# Designing a minibinder against a spore coat protein U/FanG domain

A protein surface made of strands and loops poses a mixed chemical problem: its backbone and polar side chains need hydrogen-bond partners, while its exposed hydrophobic groups need cover. Here that surface belonged to a bacterial spore coat protein U/FanG domain-containing protein, and the partner was a 65-residue minibinder.

Target sequence: MDRRGKSCRRTGAVCLAALFAMAAWTPDAGAATATSPFTVTGTVTAMCTIATTGISFTYDPVVANASANALAIGGTVTIACTKGSAPSIGLDNGLHPGAASAGPRAMRLGATTNYLGYDIYWPGTTTSWTIAAPYVPSAPASKAARTFNMDGAAIAGQDVAVGSYTDTVTATVNF

Starting binder: QEEFYKFDLKKGRRYLKSDKATLIIDEDGNGSLNLAPSLSKEERQEIIKEAREIIRKAKEEAKKQ

In silico complex, binder last:
Amino acid sequence: MDRRGKSCRRTGAVCLAALFAMAAWTPDAGAATATSPFTVTGTVTAMCTIATTGISFTYDPVVANASANALAIGGTVTIACTKGSAPSIGLDNGLHPGAASAGPRAMRLGATTNYLGYDIYWPGTTTSWTIAAPYVPSAPASKAARTFNMDGAAIAGQDVAVGSYTDTVTATVNF
Amino acid sequence: QEEFYKFDLKKGRRYLKSDKATLIIDEDGNGSLNLAPSLSKEERQEIIKEAREIIRKAKEEAKKQ
Repeated sequence: MDRRGKSCRRTGAVCLAALFAMAAWTPDAGAATATSPFTVTGTVTAMCTIATTGISFTYDPVVANASANALAIGGTVTIACTKGSAPSIGLDNGLHPGAASAGPRAMRLGATTNYLGYDIYWPGTTTSWTIAAPYVPSAPASKAARTFNMDGAAIAGQDVAVGSYTDTVTATVNF
Repeated sequence: QEEFYKFDLKKGRRYLKSDKATLIIDEDGNGSLNLAPSLSKEERQEIIKEAREIIRKAKEEAKKQ
């Protein structure tokens, strides 16, 4: 008769006292958290798009353009470039550089050897727009498209045959 | 600016003429401009500025298909 009568009474009283004492005044431990930061990286690459209109001239060697250049107005180049890139815009010399009596560029009458000399200028200037002398716009403040004027002149005083003259100029944006 | 003709790029070339300048706008909206040789530099720049605005407006109207 050693263990049963003693265990029941002692267990009941001690358990209630211990539960009361332990429940009173443990401060709330905040929820334990652990964290592990990791590095995330990204690369933004520079990119540009480029689009052009045509330009055109109406040339009268006898009256209108005997002493005044024929102008091409309203041609444009449009670029959209990554913010903070460094674009520059070059125009090549066309298909027939130096072929006309004036220049530096030339339009050709079909497959003939008849040429009409002209040039294309930096926006708002009379500086020849070339690959060697590119137009450098301001650094892009955003990726939004920007349009630049691409004006030209067909040089006065040329003795040219009647007909339709063409050339091809390629615009390049370097970034 | 002097308006001698109405602009409609879908109907072909447009033509503006005065005693100082001739502006032709082709079907693609490209402008060719011939200025009278007697114009001052200031007069040329003003007419070029006007011609550019006329071309810009014509291109905008063509987009409103």

All structures and effects on binding were computed, not measured. Each round altered the template, the best design so far. Changed residues always belong to the binder, and the residues they contact belong to the target.

## The helix and strand 4

Round 1 made I47S, I55V and K59R in the helix. Binder I47 had no steady contact, I55 lay against I73 and G74, and K59 hydrogen-bonded to the G74 backbone. With these changes, the predicted result was improved binding, and the variant became the template. V55 kept only G74, while R59 retained the hydrogen bond and added packing on T53. Arginine's broad guanidinium group may have helped, although contacts also shifted elsewhere and no change was isolated.

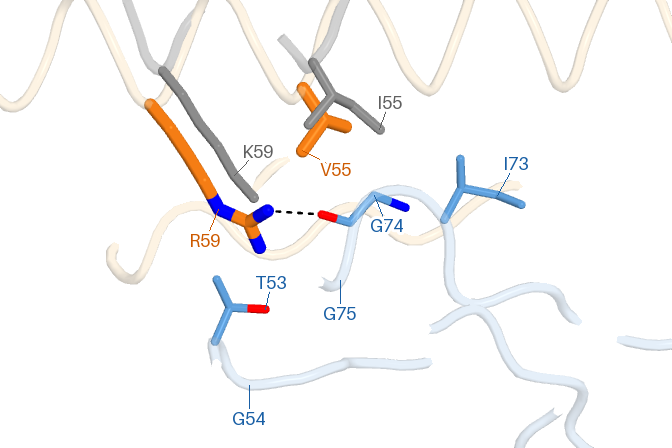
K59R and I55V near target T53, I73 and G74, with old side chains gray, new ones orange and target residues blue. Throughout, dashed lines are the polar contacts of just the one model drawn; the text follows the consensus of the predictions, so the two can differ.

Round 2 tried K17P, S32A, N34V and R59E. K17 had no steady contact, S32 touched F57 and hydrogen-bonded to T58, N34 bonded to N65 and the T58 backbone, and R59 met T53 and G74. Predicted binding went down sharply, leaving no reliable pose. Valine and glutamate lack the side-chain donors they replaced, and proline may have disrupted strand 2.

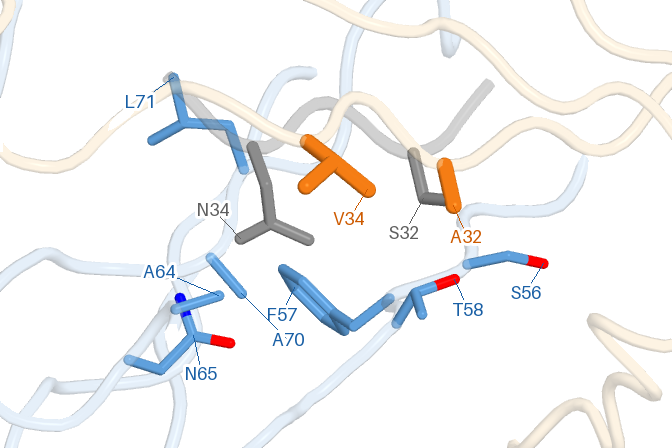
S32A and N34V overlaid on the template's pose near target F57, T58 and N65.

Round 3 combined S32M, L33F, I48L and V55I. S32 faced F57 and T58, L33 and I48 covered L71 and I73, and V55 touched G74. Our calculations indicated that the set strongly disfavored complex formation, and no dependable pose emerged. Larger side chains at 32 and 33 may have crowded strand 4, where L33 also made a backbone hydrogen bond with L71.

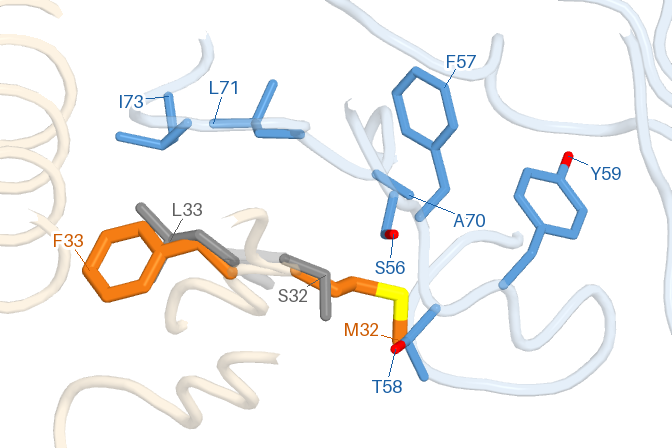
S32M and L33F overlaid on the template's pose near target F57, L71 and I73.

## The periphery and strands 3 and 4

Round 4 introduced E3R and F7V, where neither old residue steadily touched the target. In predicted binding, this was a step forward, and both changes joined the template. The new residues made no steady contact either. Binder L35 regained packing on L71, lost in round 1, but any effect was presumably indirect.

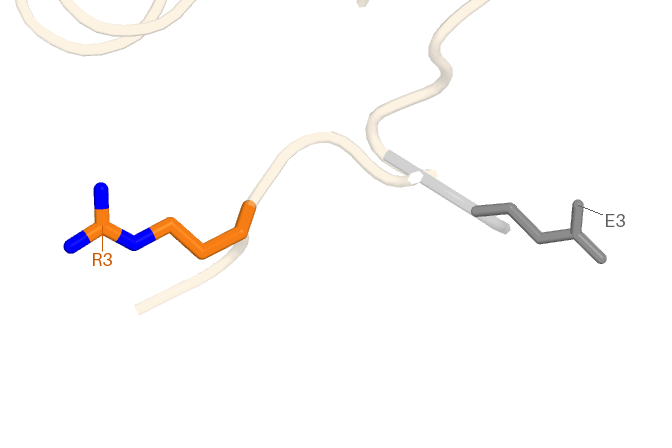
E3R, with the old binder overlaid on the new pose and no target residue close enough to draw.

Round 5 tested K6L, L16Y and S32A. Only S32 had steady contacts, with F57 and T58. Carrying these changes, the binder was essentially unchanged in predicted binding, and the template stayed. A32 packed on both residues without serine's hydrogen bond, suggesting that the hydroxyl was dispensable.

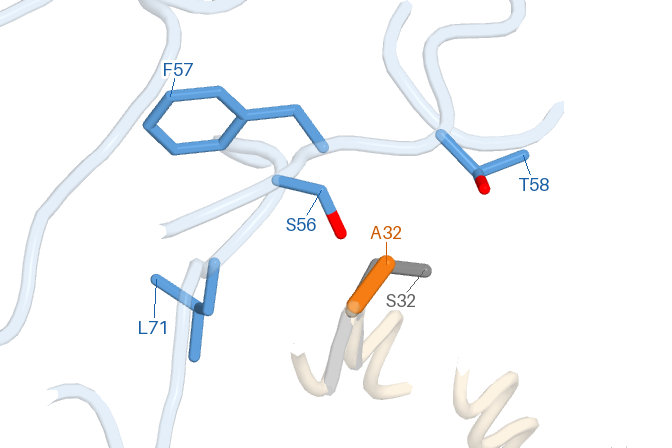
S32A beside target F57 and T58.

Round 6 made A58V and A62L, at helix positions without steady contacts. The expected result was no real change in binding, so neither was kept. R59 gained a hydrogen bond to the G54 backbone, but the larger side chains found no target surface to cover.

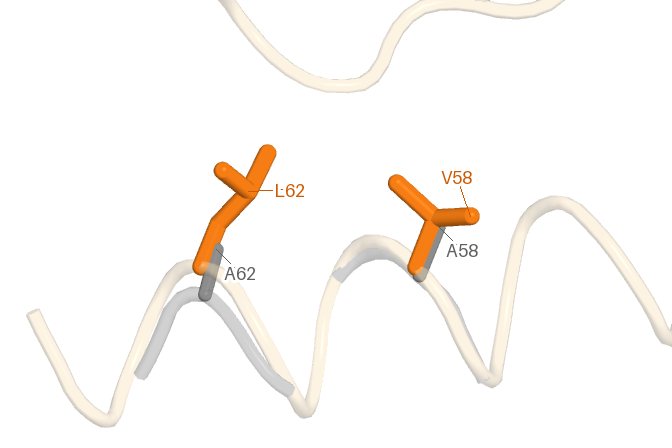
A58V and A62L, with no target residue close enough to draw.

Round 7 tried D26R, P37D, R44M and I48A. D26 hydrogen-bonded to S56, P37 grazed S67 and A68, R44 grazed L71, and I48 covered L71 and I73. Predicted binding went down, and the set was dropped. D37 gained a hydrogen bond to S67, but R26 merely rested on S56, M44 had no steady contact, and A48 only brushed I73. The lost hydrogen bond and hydrophobic cover probably outweighed the gain.

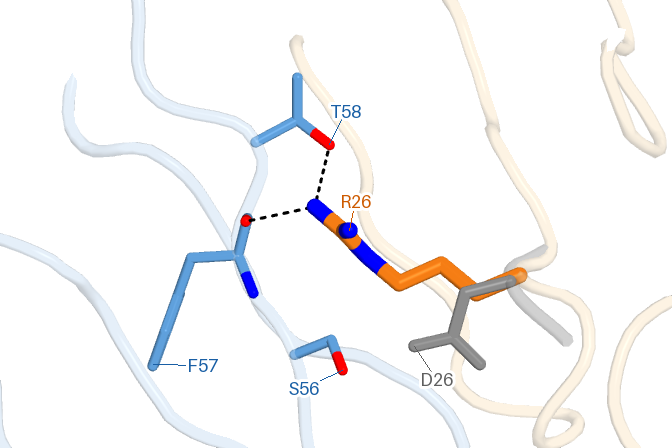
D26R beside target S56, F57 and T58.

Round 8 combined K6L, I24H, S32A and K63A. K6 and K63 had no steady contacts, I24 grazed T58, and S32 met F57 and T58. Our calculations indicated that the set favored complex formation, and it became the template. H24 still grazed T58, A32 packed as in round 5, and I48 lost I73, so the contacts did not explain the gain. Since K6L and S32A had appeared in a neutral set, I24H or K63A may have contributed.

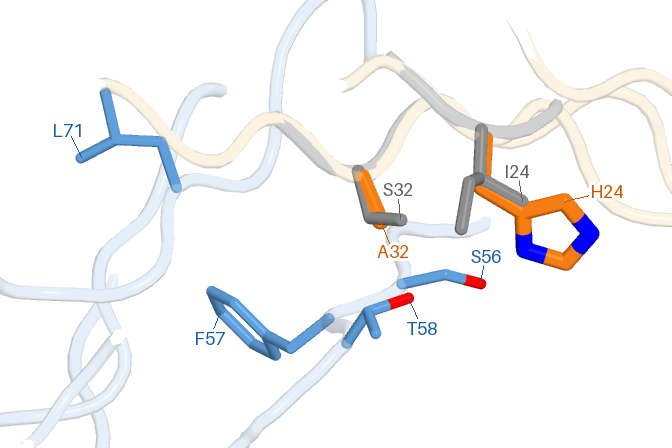
S32A and I24H near target F57 and T58.

## Strand 4 and its neighbors

Round 9 made N30Q, A32L and L33V. N30 lay along target G54, I55 and S56, hydrogen-bonding to the last. A32 touched F57 and T58, and L33 covered L71 and I73. In predicted binding, this was a long step backward, with no credible pose. Glutamine may have overreached S56, leucine crowded position 32, or valine left a gap at 33.

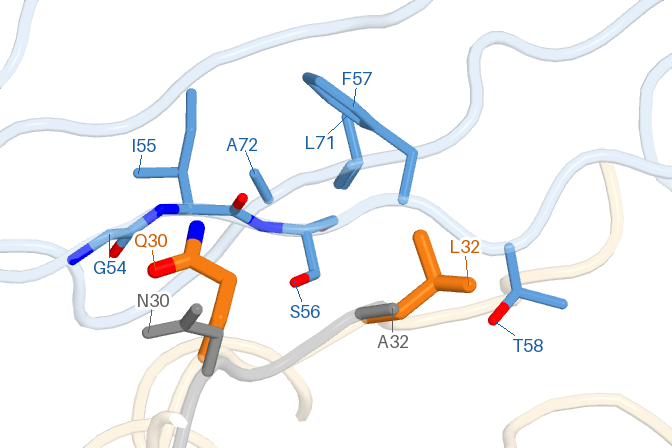
N30Q and A32L overlaid on the template's pose near target S56, F57 and T58.

Round 10 tested D26S, L33Y, I48K and V55H, replacing contacts with S56, the L71/I73 pair, L71 and G74, respectively. Carrying these, the binder was severely impaired in predicted binding and could not be placed reliably. Polar or charged groups probably suited the hydrophobic patch poorly.

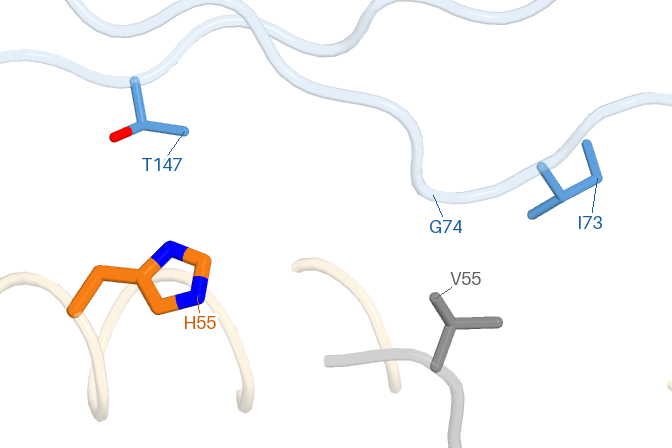
V55H overlaid on the template's pose near target I73 and G74.

Round 11 tried D26N, N30S, A32K and V55L. D26 and N30 both bonded to S56, A32 touched F57 and T58, and V55 touched G74. The predicted result was a large loss of binding, though a pose remained. N26 kept its hydrogen bond, while S30 made only glancing contacts. K32 shifted to S56 and F57, and L55 to I73. Binder R52 lost its packing on I73 and N149, and R59 lost T53, suggesting that the helix sat less snugly.

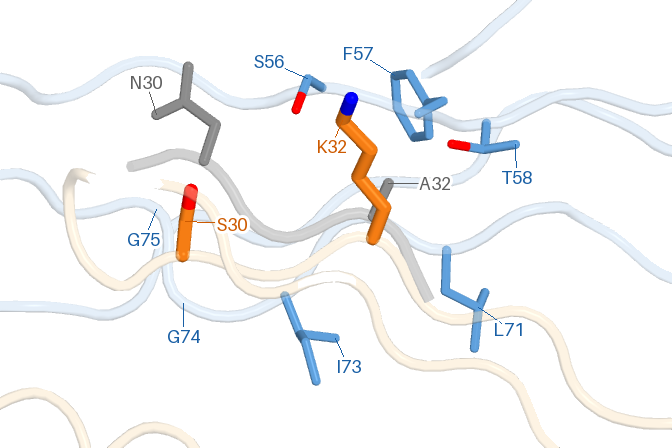
A32K and N30S near target S56, F57 and G74.

Round 12 combined G31L, A51G and R52L. G31 made a backbone hydrogen bond with I73, which A51 grazed. R52 packed on I73 and N149 and formed a salt bridge with D151. Predicted binding fell steeply, without a trustworthy pose. Leucine could not supply that salt bridge, bulk at 31 may have obstructed strand pairing, and glycine tends to loosen helices.

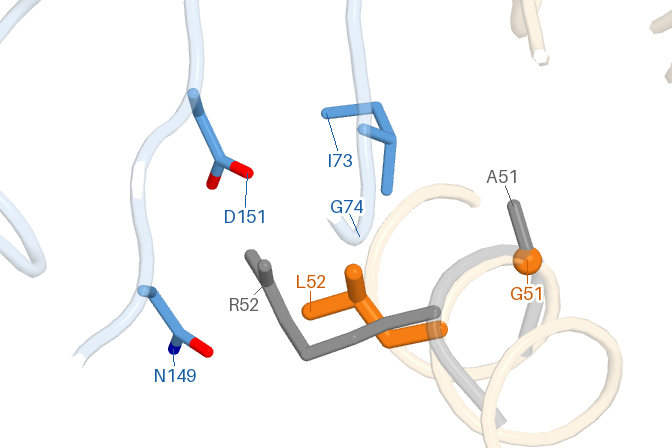
R52L and A51G overlaid on the template's pose near target I73, N149 and D151.

Round 13 made G31F and L33A, at the residues whose backbones paired with I73 and L71. Our calculations indicated that they strongly disfavored complex formation, and no pose was convincing. The ring probably lacked room, while alanine would leave the patch under L33 uncovered.

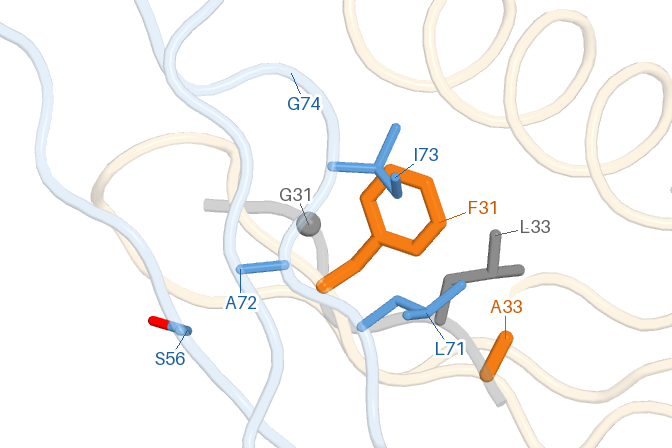
L33A and G31F overlaid on the template's pose near target L71 and I73.

Round 14 tested G31V and L33D at the same partners of I73 and L71. In predicted binding, the pair was far behind the template and gave no secure pose. Even valine may have been too large at 31, and burying aspartate against hydrocarbon is generally costly.

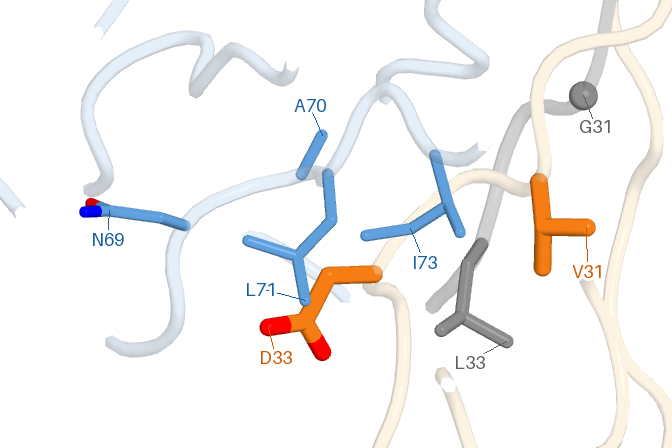
L33D and G31V overlaid on the template's pose near target L71 and I73.

## The helix face and adjoining strands

Round 15 tried R52E and R59Q. R52 met I73, N149 and D151, while R59 met T53 and G74. Carrying both, the binder was greatly impaired in predicted binding, with its position uncertain. Glutamate would likely repel D151, and glutamine has less reach than arginine.

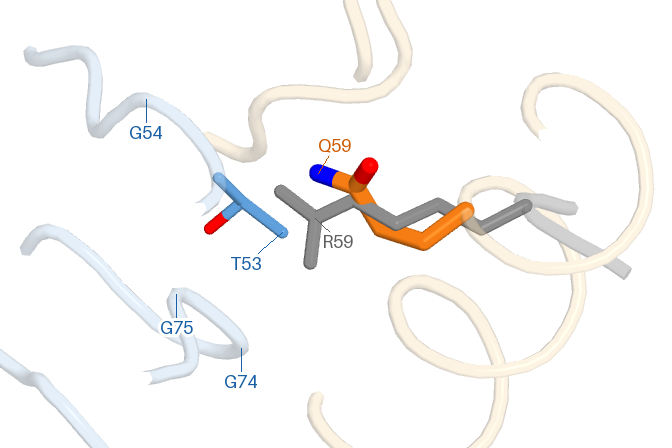
R59Q overlaid on the template's pose near target T53 and G74.

Round 16 made G31T and R59S, replacing residues bonded to the I73 and G74 backbones. The expected result was a major loss of binding, and no clear pose formed. Branched threonine may have hindered strand pairing, while serine was probably too short to reach G74.

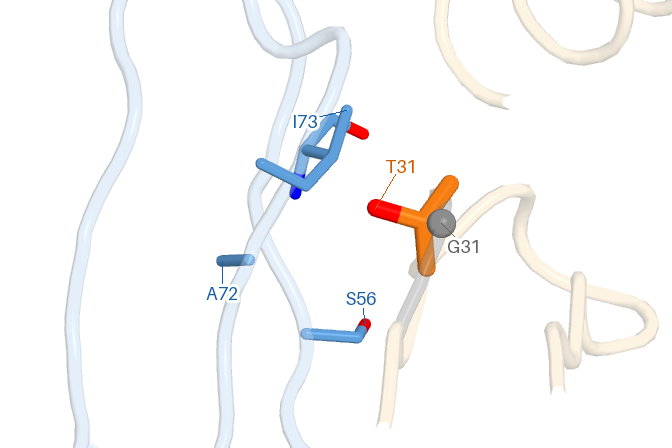
G31T overlaid on the template's pose near target S56, A72 and I73.

Round 17 combined N30W and I48R. N30 lay along target G54 to S56, and I48 covered L71. Predicted binding dropped heavily, with no reliable placement. Tryptophan may have crowded the loop, and arginine brought charge to a hydrophobic contact.

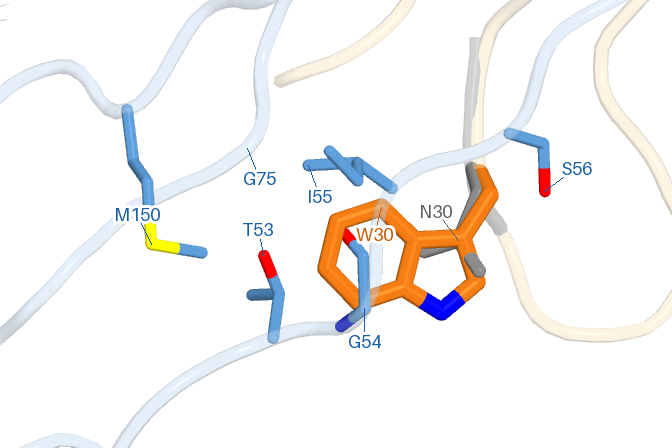
N30W overlaid on the template's pose near target G54, I55 and S56.

Round 18 tested D26E, R52I, V55A and R59K. D26 bonded to S56, R52 paired with D151, and V55 and R59 met G74. Our calculations indicated that the set strongly disfavored complex formation, leaving the pose unresolved. Lysine had reached G74 in the starting design, so losing the salt bridge seemed a likelier cause, though it was not isolated.

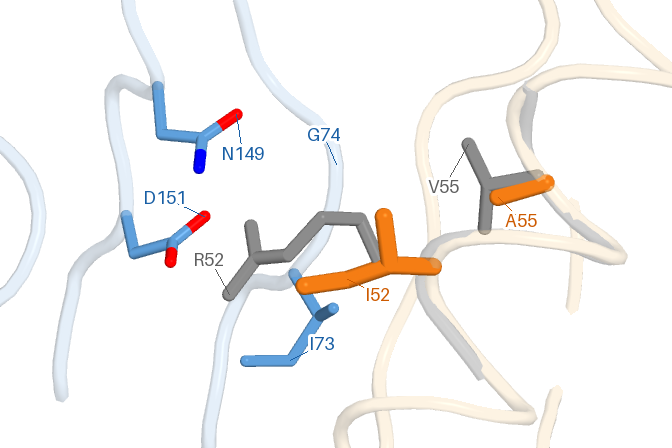
R52I and V55A overlaid on the template's pose near target I73, G74 and D151.

Round 19 made L33P, R44K, A51E and R59N. L33 paired with L71, R44 and A51 grazed L71 and I73, respectively, and R59 met T53 and G74. In predicted binding, this was a large step backward, with no dependable pose. Proline lacks a backbone NH and probably disrupted strand pairing, although the other changes may have contributed.

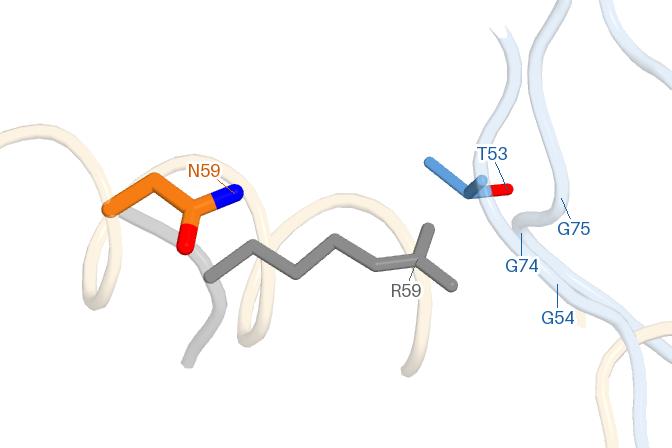
R59N overlaid on the template's pose near target T53 and G74.

## The interface as a whole

The best design came from round 8 and carried E3R, K6L, F7V, I24H, S32A, I47S, I55V, K59R and K63A. Its predicted binding was far better than the starting binder's, and its interface was modelled with confidence.

Final binder: QERFYLVDLKKGRRYLKSDKATLHIDEDGNGALNLAPSLSKEERQESIKEAREIVRKAREEAAKQ

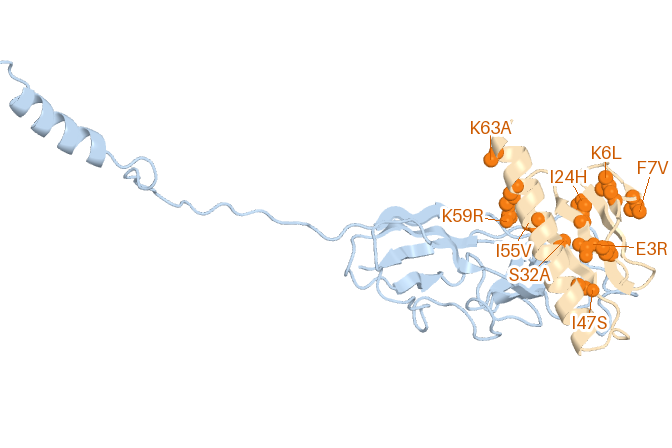
The final complex, with the target pale blue, the binder pale orange and side chains that differ from the start as orange spheres.

Because changes came in groups, individual preferences remained inferences. The predictions favored a binder strand paired with target L71 and I73, with glycine at 31, a small residue at 32 and leucine at 33. Binder L35 and I48 completed the hydrophobic cover of L71. Around this core, they favored short hydrogen-bonding side chains: D26 and N30 for target S56, and N34 for T58 and N65. On the helix, they favored R52 opposite D151, compact V55 against G74, and a long donor such as R59 reaching the G74 backbone. They argued against added bulk at 30 to 32, replacing L33, charge against the L71/I73 patch, and giving up either helix arginine that anchored the interface.